User: I'd like to understand the surface of a target that a binder covers. The target is a Spo0E like sporulation regulatory protein from Priestia koreensis, and the binder is a nanobody. Here are the two starting sequences.
Target: MKLENYQVVRGLEDSYCMSRRELVEKIEETREHMIRLGLEEGLVSNNTIVVSQILDQLLNKLDKISLEH
Starting binder: QVQLVESGGGLVQAGGSLRLSCAASGYTDSISFMGWFRQAPGKEREGVAAMRVSGSLTLYADSVKGRFTISRDKGKNTVYLQMDSLKPEDTATYYCAAGTYRRGAGVSGHWGQGTQVTVSS

Predicted structure:
Amino acid sequence: MKLENYQVVRGLEDSYCMSRRELVEKIEETREHMIRLGLEEGLVSNNTIVVSQILDQLLNKLDKISLEH
Amino acid sequence: QVQLVESGGGLVQAGGSLRLSCAASGYTDSISFMGWFRQAPGKEREGVAAMRVSGSLTLYADSVKGRFTISRDKGKNTVYLQMDSLKPEDTATYYCAAGTYRRGAGVSGHWGQGTQVTVSS
């Protein structure tokens, strides 16, 4: 399945140049995607877990930006 | 520990309505969404409806759109499933579900014990 790889790469690439507001929006989009996968594929499906790992990295990025500003 | 307590199942004729309730208790701060899954005999458990606990996102399986409505009490971890225009194919055990997420801890699923909904023709 290529969807998981696309979401990981796109999420990380998009966050490189994002403002704080844009990063928060991406985080919320990623949370909603995780919820959709949970309903459609299972609460702890492989795809749900992968998206949760993307969410971890986005939250880490947000914390780093908040500490620098 | 998240605990989920369901109520509202029963026997109903086709075309009728039921309302399911589910209350979450325990360590609820990590709950990202709550929803309903169902499992008919001989079939896999399938998602029916979900909603995000902090916002306006609601999601439905195509088979129930327009007939079922998920809702919640504001400020509480109680969700409802209003089921209208019920069909015999809606017959299943309905499970309340909560998905939790914490950064670094990953995702976890939590389930109620299930409540039977039987729709007679």
């Amino acid at each position: 399945m290529k969807l998981e790889n696309y979401q990981v790469v796109r999420g990380l690439e998009d966050s490189y140049c994002m403002s704080r507001r844009e990063l928060v929006e991406k985080i919320e989009e990623t949370r909603e995607h995780m919820i959709r996968l949970g309903l459609e594929e299972g609460l702890v499906s492989n795809n749900t877990i992968v998206v949760s790992q993307i969410l971890d990295q986005l939250l880490n990025k947000l914390d780093k930006i908040s500490l620098e500003h | 520990q998240v605990q989920l307590v369901e109520s509202g199942g029963g026997l109903v004729q086709a075309g009728g309505s039921l309302r399911l309730s589910c209350a979450a208790s325990g360590y609820t701060d990590s709950i990202s969404f709550m929803g309903w899954f169902r499992q008919a005999p001989g079939k896999e458990r399938e998602g029916v409806a979900a909603m995000r606990v902090s916002g306006s996102l609601t999601l439905y399986a195509d088979s129930v759109k327009g007939r079922f409505t998920i809702s919640r009490d504001k400020g509480k971890n109680t969700v409802y499933l209003q089921m209208d225009s019920l069909k015999p194919e809606d017959t299943a055990t309905y499970y309340c579900a909560a998905g939790t997420y914490r950064r670094g801890a990953g995702v976890s699923g939590h389930w109620g014990q299930g409540t039977q909904v039987t729709v007679s023709s």
What does the nanobody sit on?

Advisor: It covers one face of two target helices and the short loop between them. The middle of that face is greasy: I35, L39, L43, V44, I49, L55 and L59. Charge surrounds it, with E28, R31 and E32 towards one end and D56 and D63 towards the other. In the starting binder, F33 (CDR1) and A50, L57 and L59 (CDR2) lie along the first helix, where R52 also forms a salt bridge with E28. From CDR3, Y101 and R103 reach the second helix, and V107 sits near the loop. Numbering simply counts along each chain. Nothing here is measured: the structures are modelled, and each verdict on binding is a computed one, taken from how a model scores the interface.

User: Start with L57S, in CDR2. Judge the variant: does binding to the target drop?

Advisor: Yes, the predicted drop is large. In the parent sequence, L57 rests against target residues E32 and I35. With serine, the model no longer places the binder with confidence, so there are no new contacts to read. A likely reason is that serine is too small and polar to replace leucine's greasy contact with I35. The parent sequence stays as it is.

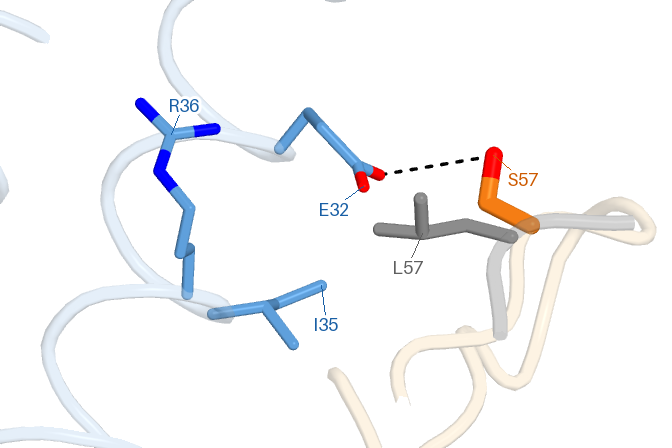
Close-up of L57S, with the old side chain in gray, the new one in orange and target residues E32, I35 and R36 in blue. Only one of the repeated predictions is pictured each time, with dashes for its possible hydrogen bonds; the text counts only contacts that most of the models share.

User: Next is S32D, in CDR1. Would you be able to tell me whether it damages the interface between this binder and the target?

Advisor: Yes, predicted binding likely suffers. S32 makes only slight contact with the target's M34 and I35. D32 forms a salt bridge with R31, which looks like an improvement on paper, yet the variant ranks below its parent. The contacts don't explain why. The mutation is not kept.

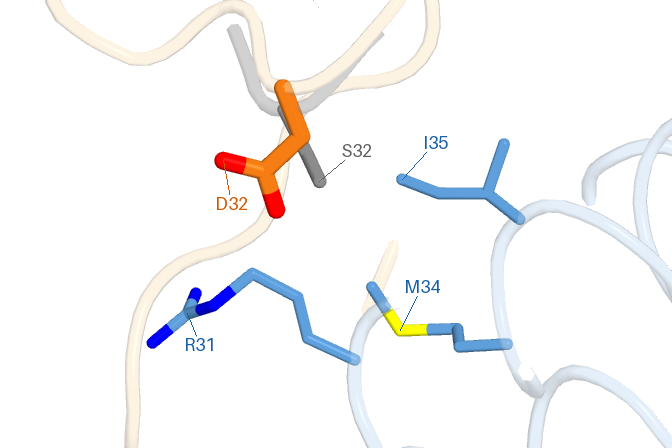
Close-up of S32D beside target residues R31, M34 and I35.

User: Now S54G, in CDR2, still on the original parent sequence. Would you label it gain, loss or neutral with respect to binding?

Advisor: Gain, as predicted. Neither S54 nor G54 has a lasting contact with the target, so the benefit cannot come from a direct touch. The one recorded change is at F33 of the binder, which now also meets the target's G38. Glycine gives a backbone more freedom, which may let the loop settle differently, but that is a guess. S54G joins the parent sequence.

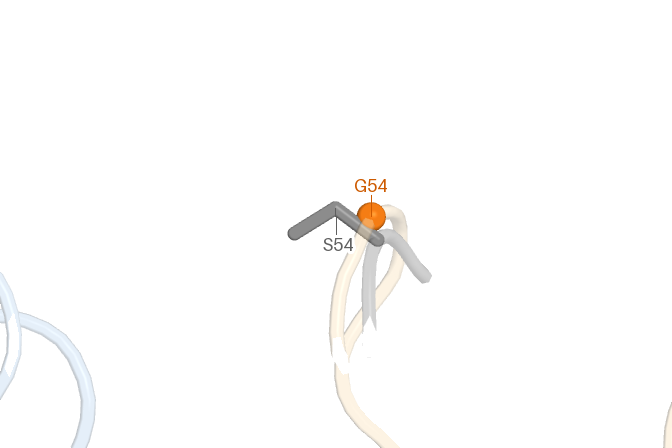
Close-up of S54G, where no target residue is close enough to be drawn.

User: With S54G in place, consider G104N in CDR3. Is it harmful or helpful?

Advisor: Helpful, apparently: predicted binding improves. G104 offers the target only a hydrogen bond from its backbone to D56. N104 keeps that bond, and its side chain adds contact with D56 and a hydrogen bond to N60. There is a price nearby, as R103 gives up its own hydrogen bond to N60 and V107 loses touch with T48. The likely reason for the net gain is that a polar side chain suits this polar patch, where glycine has none to offer. G104N is carried forward.

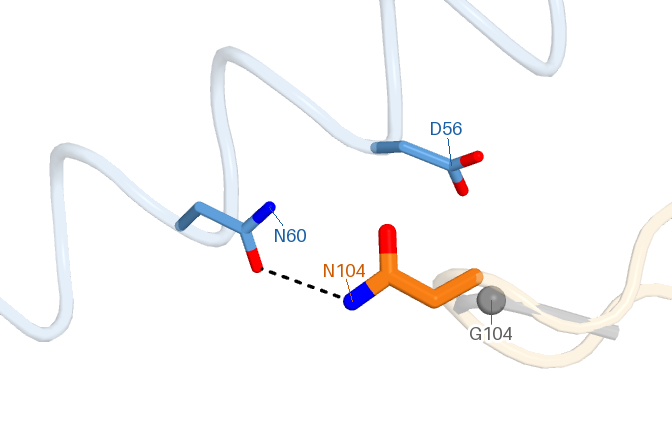
Close-up of G104N beside target residues D56 and N60.

User: The parent sequence now holds S54G and G104N. Take three mutations together: R52S and L57D in CDR2, and S108G in CDR3. Would this variant bind the target better or worse than the parent?

Advisor: Worse than the parent, and by a wide margin in the prediction. R52 in this parent bridges to both E28 and E32 and lies along R31 and I35; S52 keeps only a faint contact with I35. D57 sits against E32, a negative charge facing another. G108, like S108, makes only slight contact near V44. Lost salt bridges and new repulsion would both fit the result, but the three changes arrive together, so none can be singled out. The parent is unchanged.

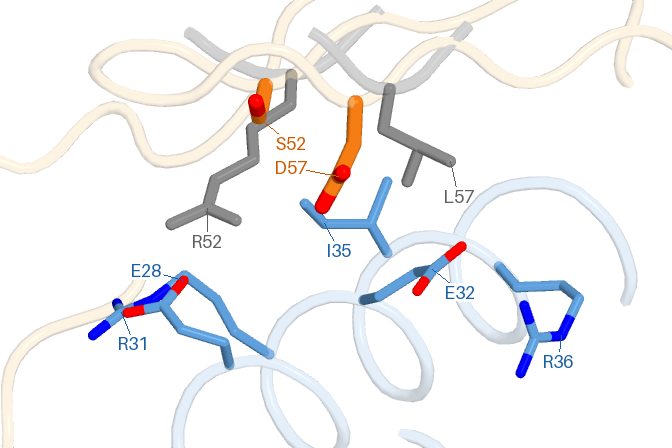
Close-up of R52S and L57D beside target residues E28, R31, E32, I35 and R36.

User: What about R52K alone, which keeps the positive charge? Judge the variant: does binding drop?

Advisor: Yes, it is predicted to drop, though not drastically. K52 still forms salt bridges with E28 and E32 and still touches I35, but it no longer lies against R31. Nearby, L57 loses its contact with I35. Lysine's smaller charged group may simply cover less of the target than arginine's broad one. R52 stays.

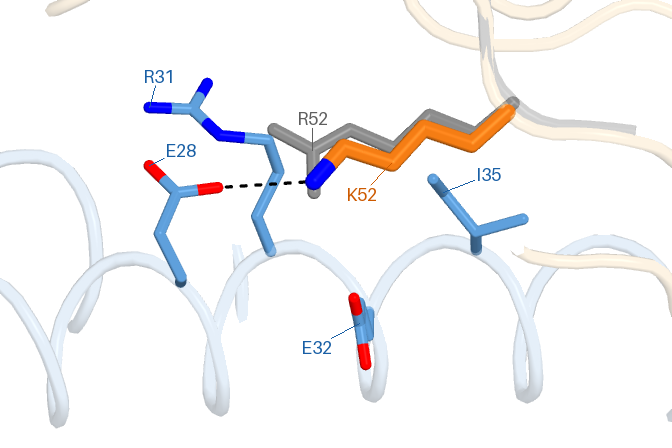
Close-up of R52K beside target residues E28, R31, E32 and I35.

User: Then A50S, also in CDR2. Would you be able to tell me whether it damages the interface?

Advisor: Yes, binding likely suffers in the prediction. Both A50 and S50 touch L39 on the target, so the direct contact survives. Around it, F33 loses G38, L59 loses L39, and V107 swaps V44 for S52. The probable problem is polarity, since serine brings a hydroxyl to a greasy spot. The parent keeps A50.

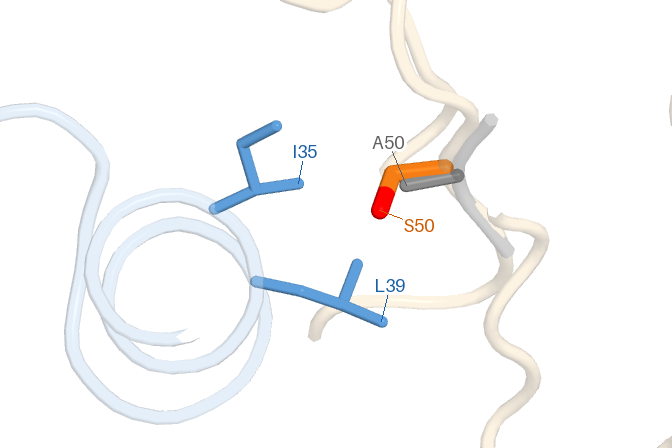
Close-up of A50S beside target residues I35 and L39.

User: Can we see L57D by itself? Label it gain, loss or neutral.

Advisor: Loss, and a large one by prediction. L57 touches E32 and I35 in this parent, and with aspartate the model has no confident placement for the binder. The change removes a greasy side chain and puts a negative charge near E32, so repulsion is a reasonable suspicion. On this parent, then, L57D is costly without any partner mutation. It is not adopted.

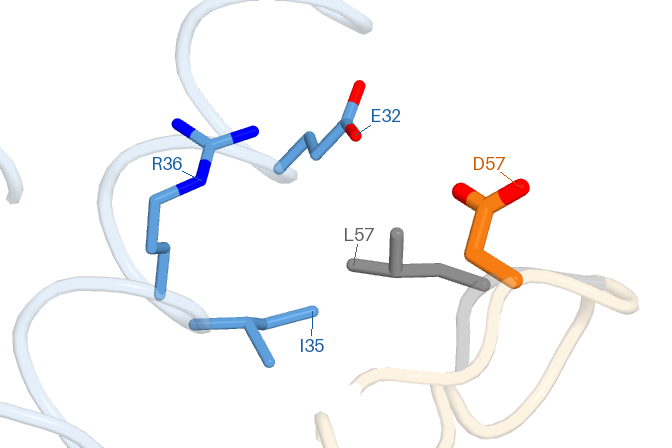
Close-up of L57D beside target residues E32, I35 and R36.

User: Moving to CDR3, is Y101S harmful or helpful?

Advisor: Harmful, apparently, with a large predicted loss. Y101 does a great deal for the parent: its ring lies among M34, S52, L55 and L59 of the target, and it hydrogen-bonds to D56, both to the side chain and to the backbone. For S101 the model finds no reliable arrangement. Serine has no ring to fill that space, which probably accounts for much of the loss. Y101 remains.

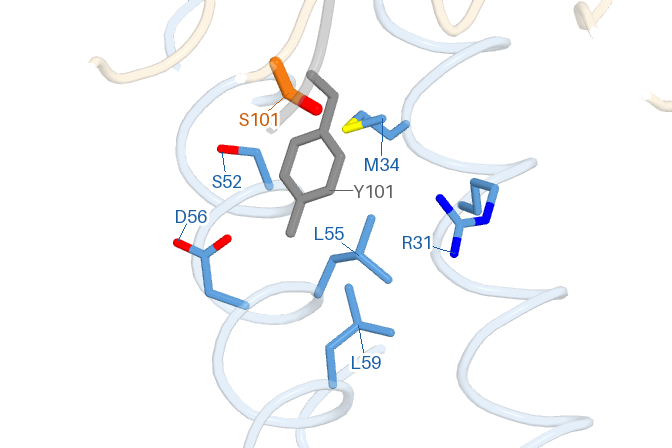
Close-up of Y101S, laid onto the earlier design's pose, with target residues R31, M34, S52, L55, D56 and L59.

User: Here is another set of three: F33W in CDR1, with R102I and N104L in CDR3. Would it bind better or worse than the parent sequence?

Advisor: Much worse, according to the prediction. In the parent, F33 meets I35, G38 and L43, R102 only brushes D56, and N104 hydrogen-bonds to D56 and N60. The variant has no trustworthy pose, so its new contacts are unknown. N104L does remove a polar side chain from a polar patch, but with three changes at once the blame cannot be divided. None is kept.

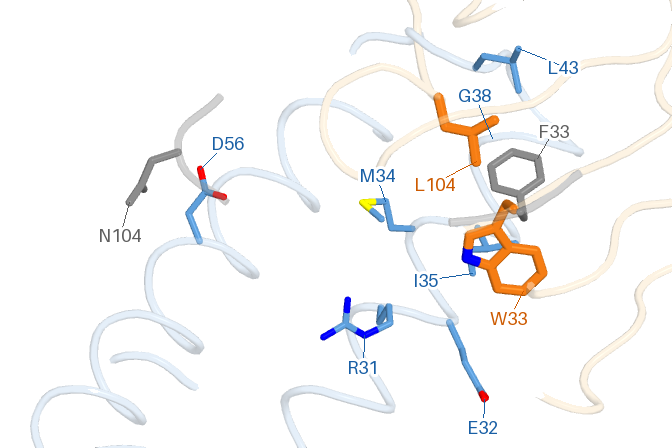
Close-up of F33W and N104L, laid onto the earlier design's pose, with target residues R31, E32, M34, I35, G38, L43 and D56.

User: Back to position 101 with Y101F, which keeps the ring and removes only the hydroxyl. Judge it: does binding drop?

Advisor: Yes, and the predicted drop is large. F101 still touches M34, S52, L55 and L59, and it gains contact with D56. What disappears is both hydrogen bonds to D56. R103 also changes, losing its hydrogen bond to the backbone of L59 while gaining one to N60. The inference is that the ring alone is not enough here and the hydroxyl matters. The parent keeps its tyrosine.

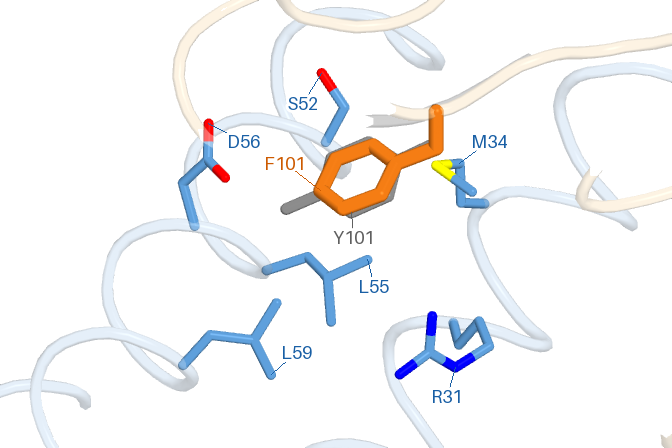
Close-up of Y101F beside target residues R31, M34, S52, L55, D56 and L59.

User: And R52Y, which trades the charge for an aromatic ring? Would you be able to say whether it damages the interface?

Advisor: Yes, binding likely suffers badly, as modelled. Y52 stays against R31 and I35 and adds a hydrogen bond to R31, but both salt bridges, to E28 and E32, are gone. L57 also loses I35, and L59 loses L39. A neutral ring probably cannot make up for the missing positive charge beside two glutamates. R52 stays.

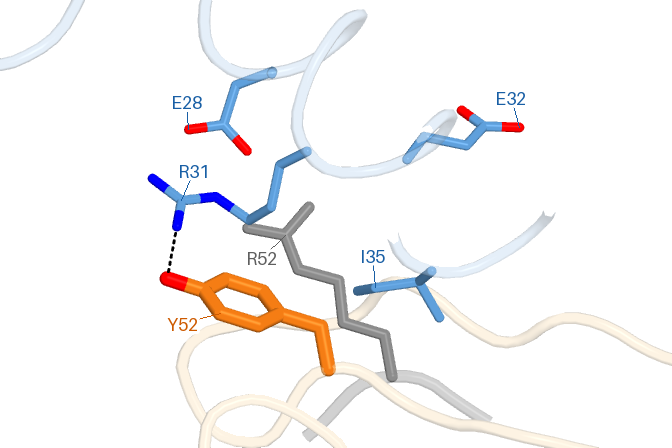
Close-up of R52Y beside target residues E28, R31, E32 and I35.

User: Then R52S on its own, without L57D or S108G. Gain, loss or neutral?

Advisor: Loss, again large in the prediction. S52 gives up the salt bridges to E28 and E32 and the contact with R31, leaving a light touch on I35. Serine is short and uncharged, so it likely offers these glutamates very little. This also shows that R52S is damaging by itself, as L57D is, although their shares in the earlier triple variant remain unknown. The parent is unchanged.

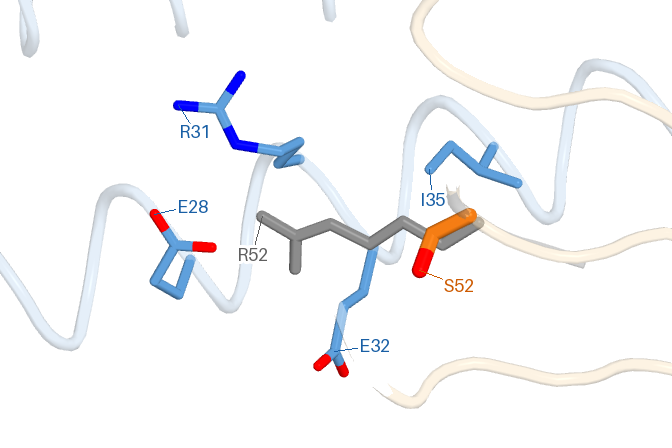
Close-up of R52S beside target residues E28, R31, E32 and I35.

User: Now A50L and L59I in CDR2, together with G99Q in CDR3. Is this variant harmful or helpful?

Advisor: Helpful, apparently: predicted binding improves. A50 touches only L39, whereas L50 reaches I35, G38 and L39. I59 keeps the contacts of L59, with I35, R36 and L39. G99 has no lasting contact, while Q99 hydrogen-bonds to the backbone of L43. On the other side of the ledger, R52 loses its salt bridge with E32 but keeps the one with E28. More greasy contact from L50 is a plausible contributor, though no variant separates the three. All of them enter the parent sequence.

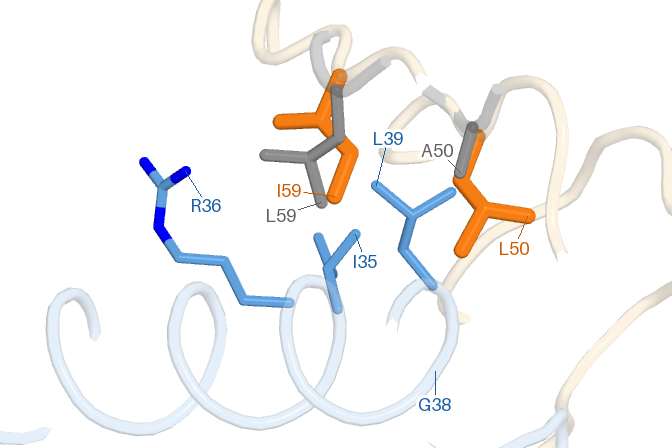
Close-up of L59I and A50L beside target residues I35, R36, G38 and L39.

User: So the parent sequence now carries S54G, G104N, A50L, L59I and G99Q. Would Y101W bind the target better or worse than that?

Advisor: Worse than the parent, by prediction. Y101 here touches S52, L55 and L59 and makes two hydrogen bonds to D56. W101 picks up M34 but loses S52, and it keeps the hydrogen bond to D56's side chain but not the one to its backbone. R103 also loses contact with N60. Tryptophan's greater bulk may fit less neatly. Tyrosine stays.

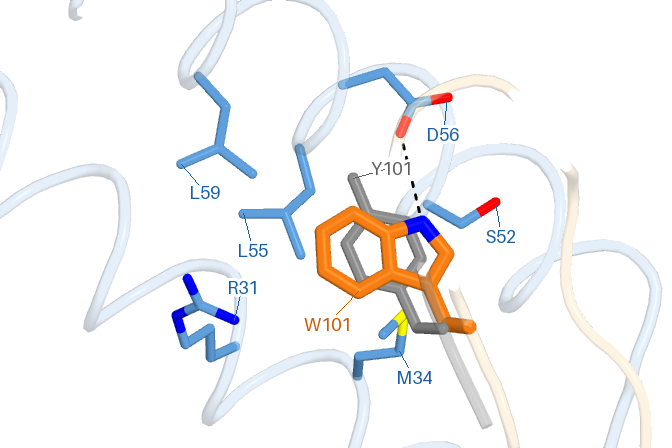
Close-up of Y101W beside target residues R31, M34, S52, L55, D56 and L59.

User: Let me try L57D again, on this newer parent. Does binding drop?

Advisor: No, it is predicted to hold steady, about level with the parent. L57 now touches only E32, having already lost I35, so there is less greasy contact to give up. D57 still places its negative charge near E32, and R52 loses I35. The likely lesson is that the value of L57 depends on its surroundings, which differ here by three mutations. With no gain, L57D is not adopted.

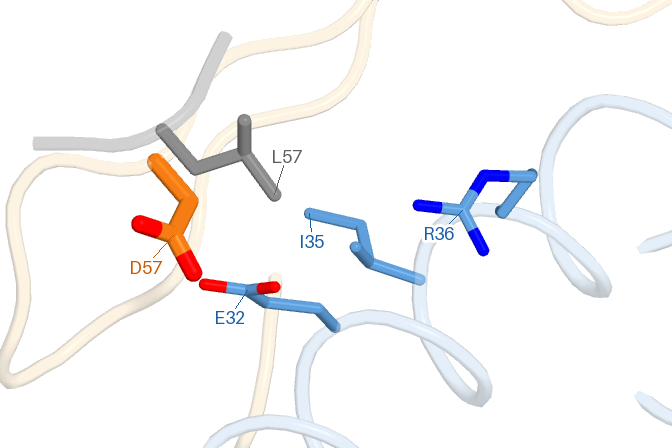
Close-up of L57D on the newer parent, beside target residues E32, I35 and R36.

User: What about V107Y, in CDR3? Would you be able to tell me whether it damages the interface?

Advisor: Yes, binding likely suffers, and severely, in the model's view. Y107 actually has more to show than V107: it loses S52 but keeps V44, T48 and I49, adds M34 and L43, and hydrogen-bonds to the backbone of L43. Elsewhere, R52 loses I35 and R103 loses N60. The direct contacts don't explain the loss; the larger side chain may disturb its neighbours. Valine stays.

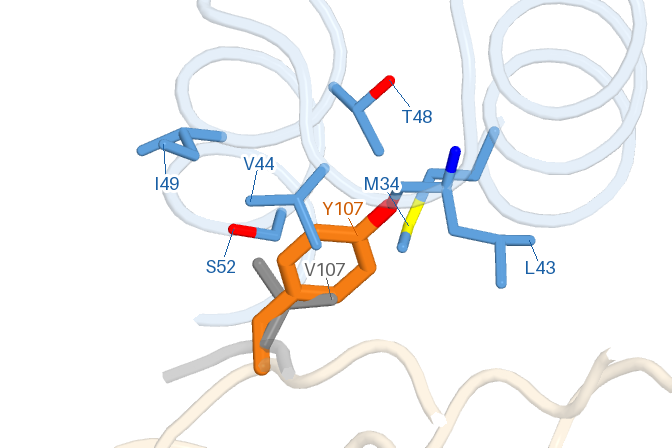
Close-up of V107Y beside target residues M34, L43, V44, T48, I49 and S52.

User: One more set: F33I in CDR1, with R103Y and N104S in CDR3. Gain, loss or neutral?

Advisor: Loss, and a large one by prediction. I33 keeps I35 but misses L43. Y103 gives up R103's salt bridge with D63 and its hydrogen bond to the backbone of L59. S104 keeps the backbone hydrogen bond to D56 but loses the side chain's hydrogen bond to N60. Losing a positive charge beside D63 probably hurts, but the three changes cannot be separated. The parent sequence stands.

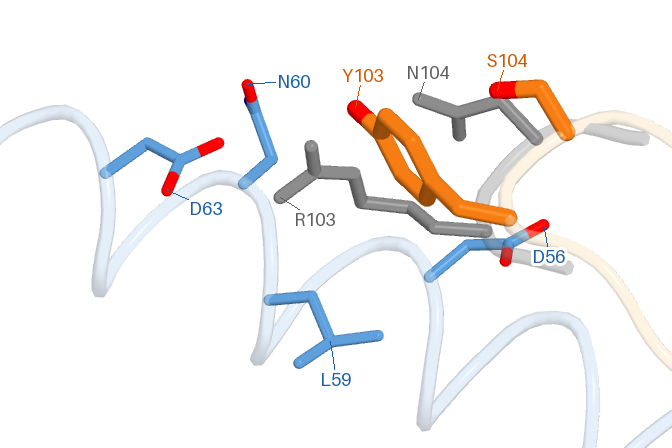
Close-up of R103Y and N104S beside target residues D56, L59, N60 and D63.

User: Which design is best overall, then, and what does this target want from a binder?

Advisor: The best is the parent sequence as it now stands, with A50L, S54G, L59I, G99Q and G104N. It is predicted to bind far better than the starting binder.
Final binder: QVQLVESGGGLVQAGGSLRLSCAASGYTDSISFMGWFRQAPGKEREGVALMRVGGSLTIYADSVKGRFTISRDKGKNTVYLQMDSLKPEDTATYYCAAQTYRRNAGVSGHWGQGTQVTVSS

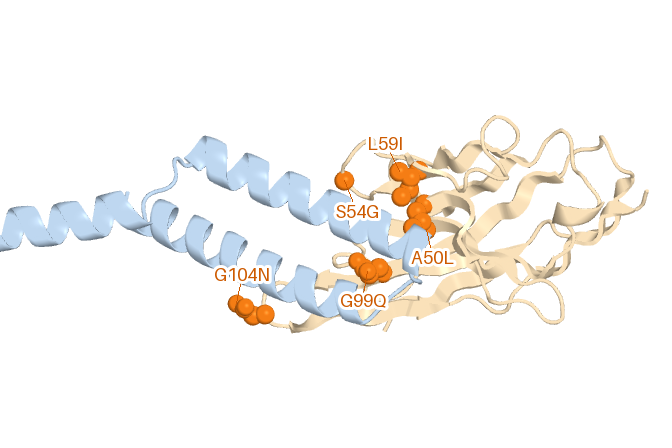
The whole final complex, with the target in pale blue, the binder in pale orange and the side chains that differ from the start as orange spheres.

The predictions favor tyrosine at 101 most clearly. Its ring lies against the second helix and its hydroxyl bonds to D56; serine and phenylalanine there cost a great deal, and tryptophan costs less. Position 52 wants arginine, facing E28 and sometimes E32. Lysine is a weaker substitute, and uncharged serine or tyrosine is much worse.

Position 50 faces a greasy patch, so avoid serine. Leucine looks suitable, but it arrives alongside L59I and G99Q, so its own share is unknown. At 57, leucine matters in the earlier designs, yet aspartate is tolerated in the later one. At 104, asparagine suits the polar patch around D56 and N60. Keeping F33 and R103 seems prudent, though their replacements are only tried in groups.

Finally, don't just count contacts. S32D gains a salt bridge and V107Y gains several neighbours, yet both are predicted to weaken binding, while S54G helps without touching the target at all.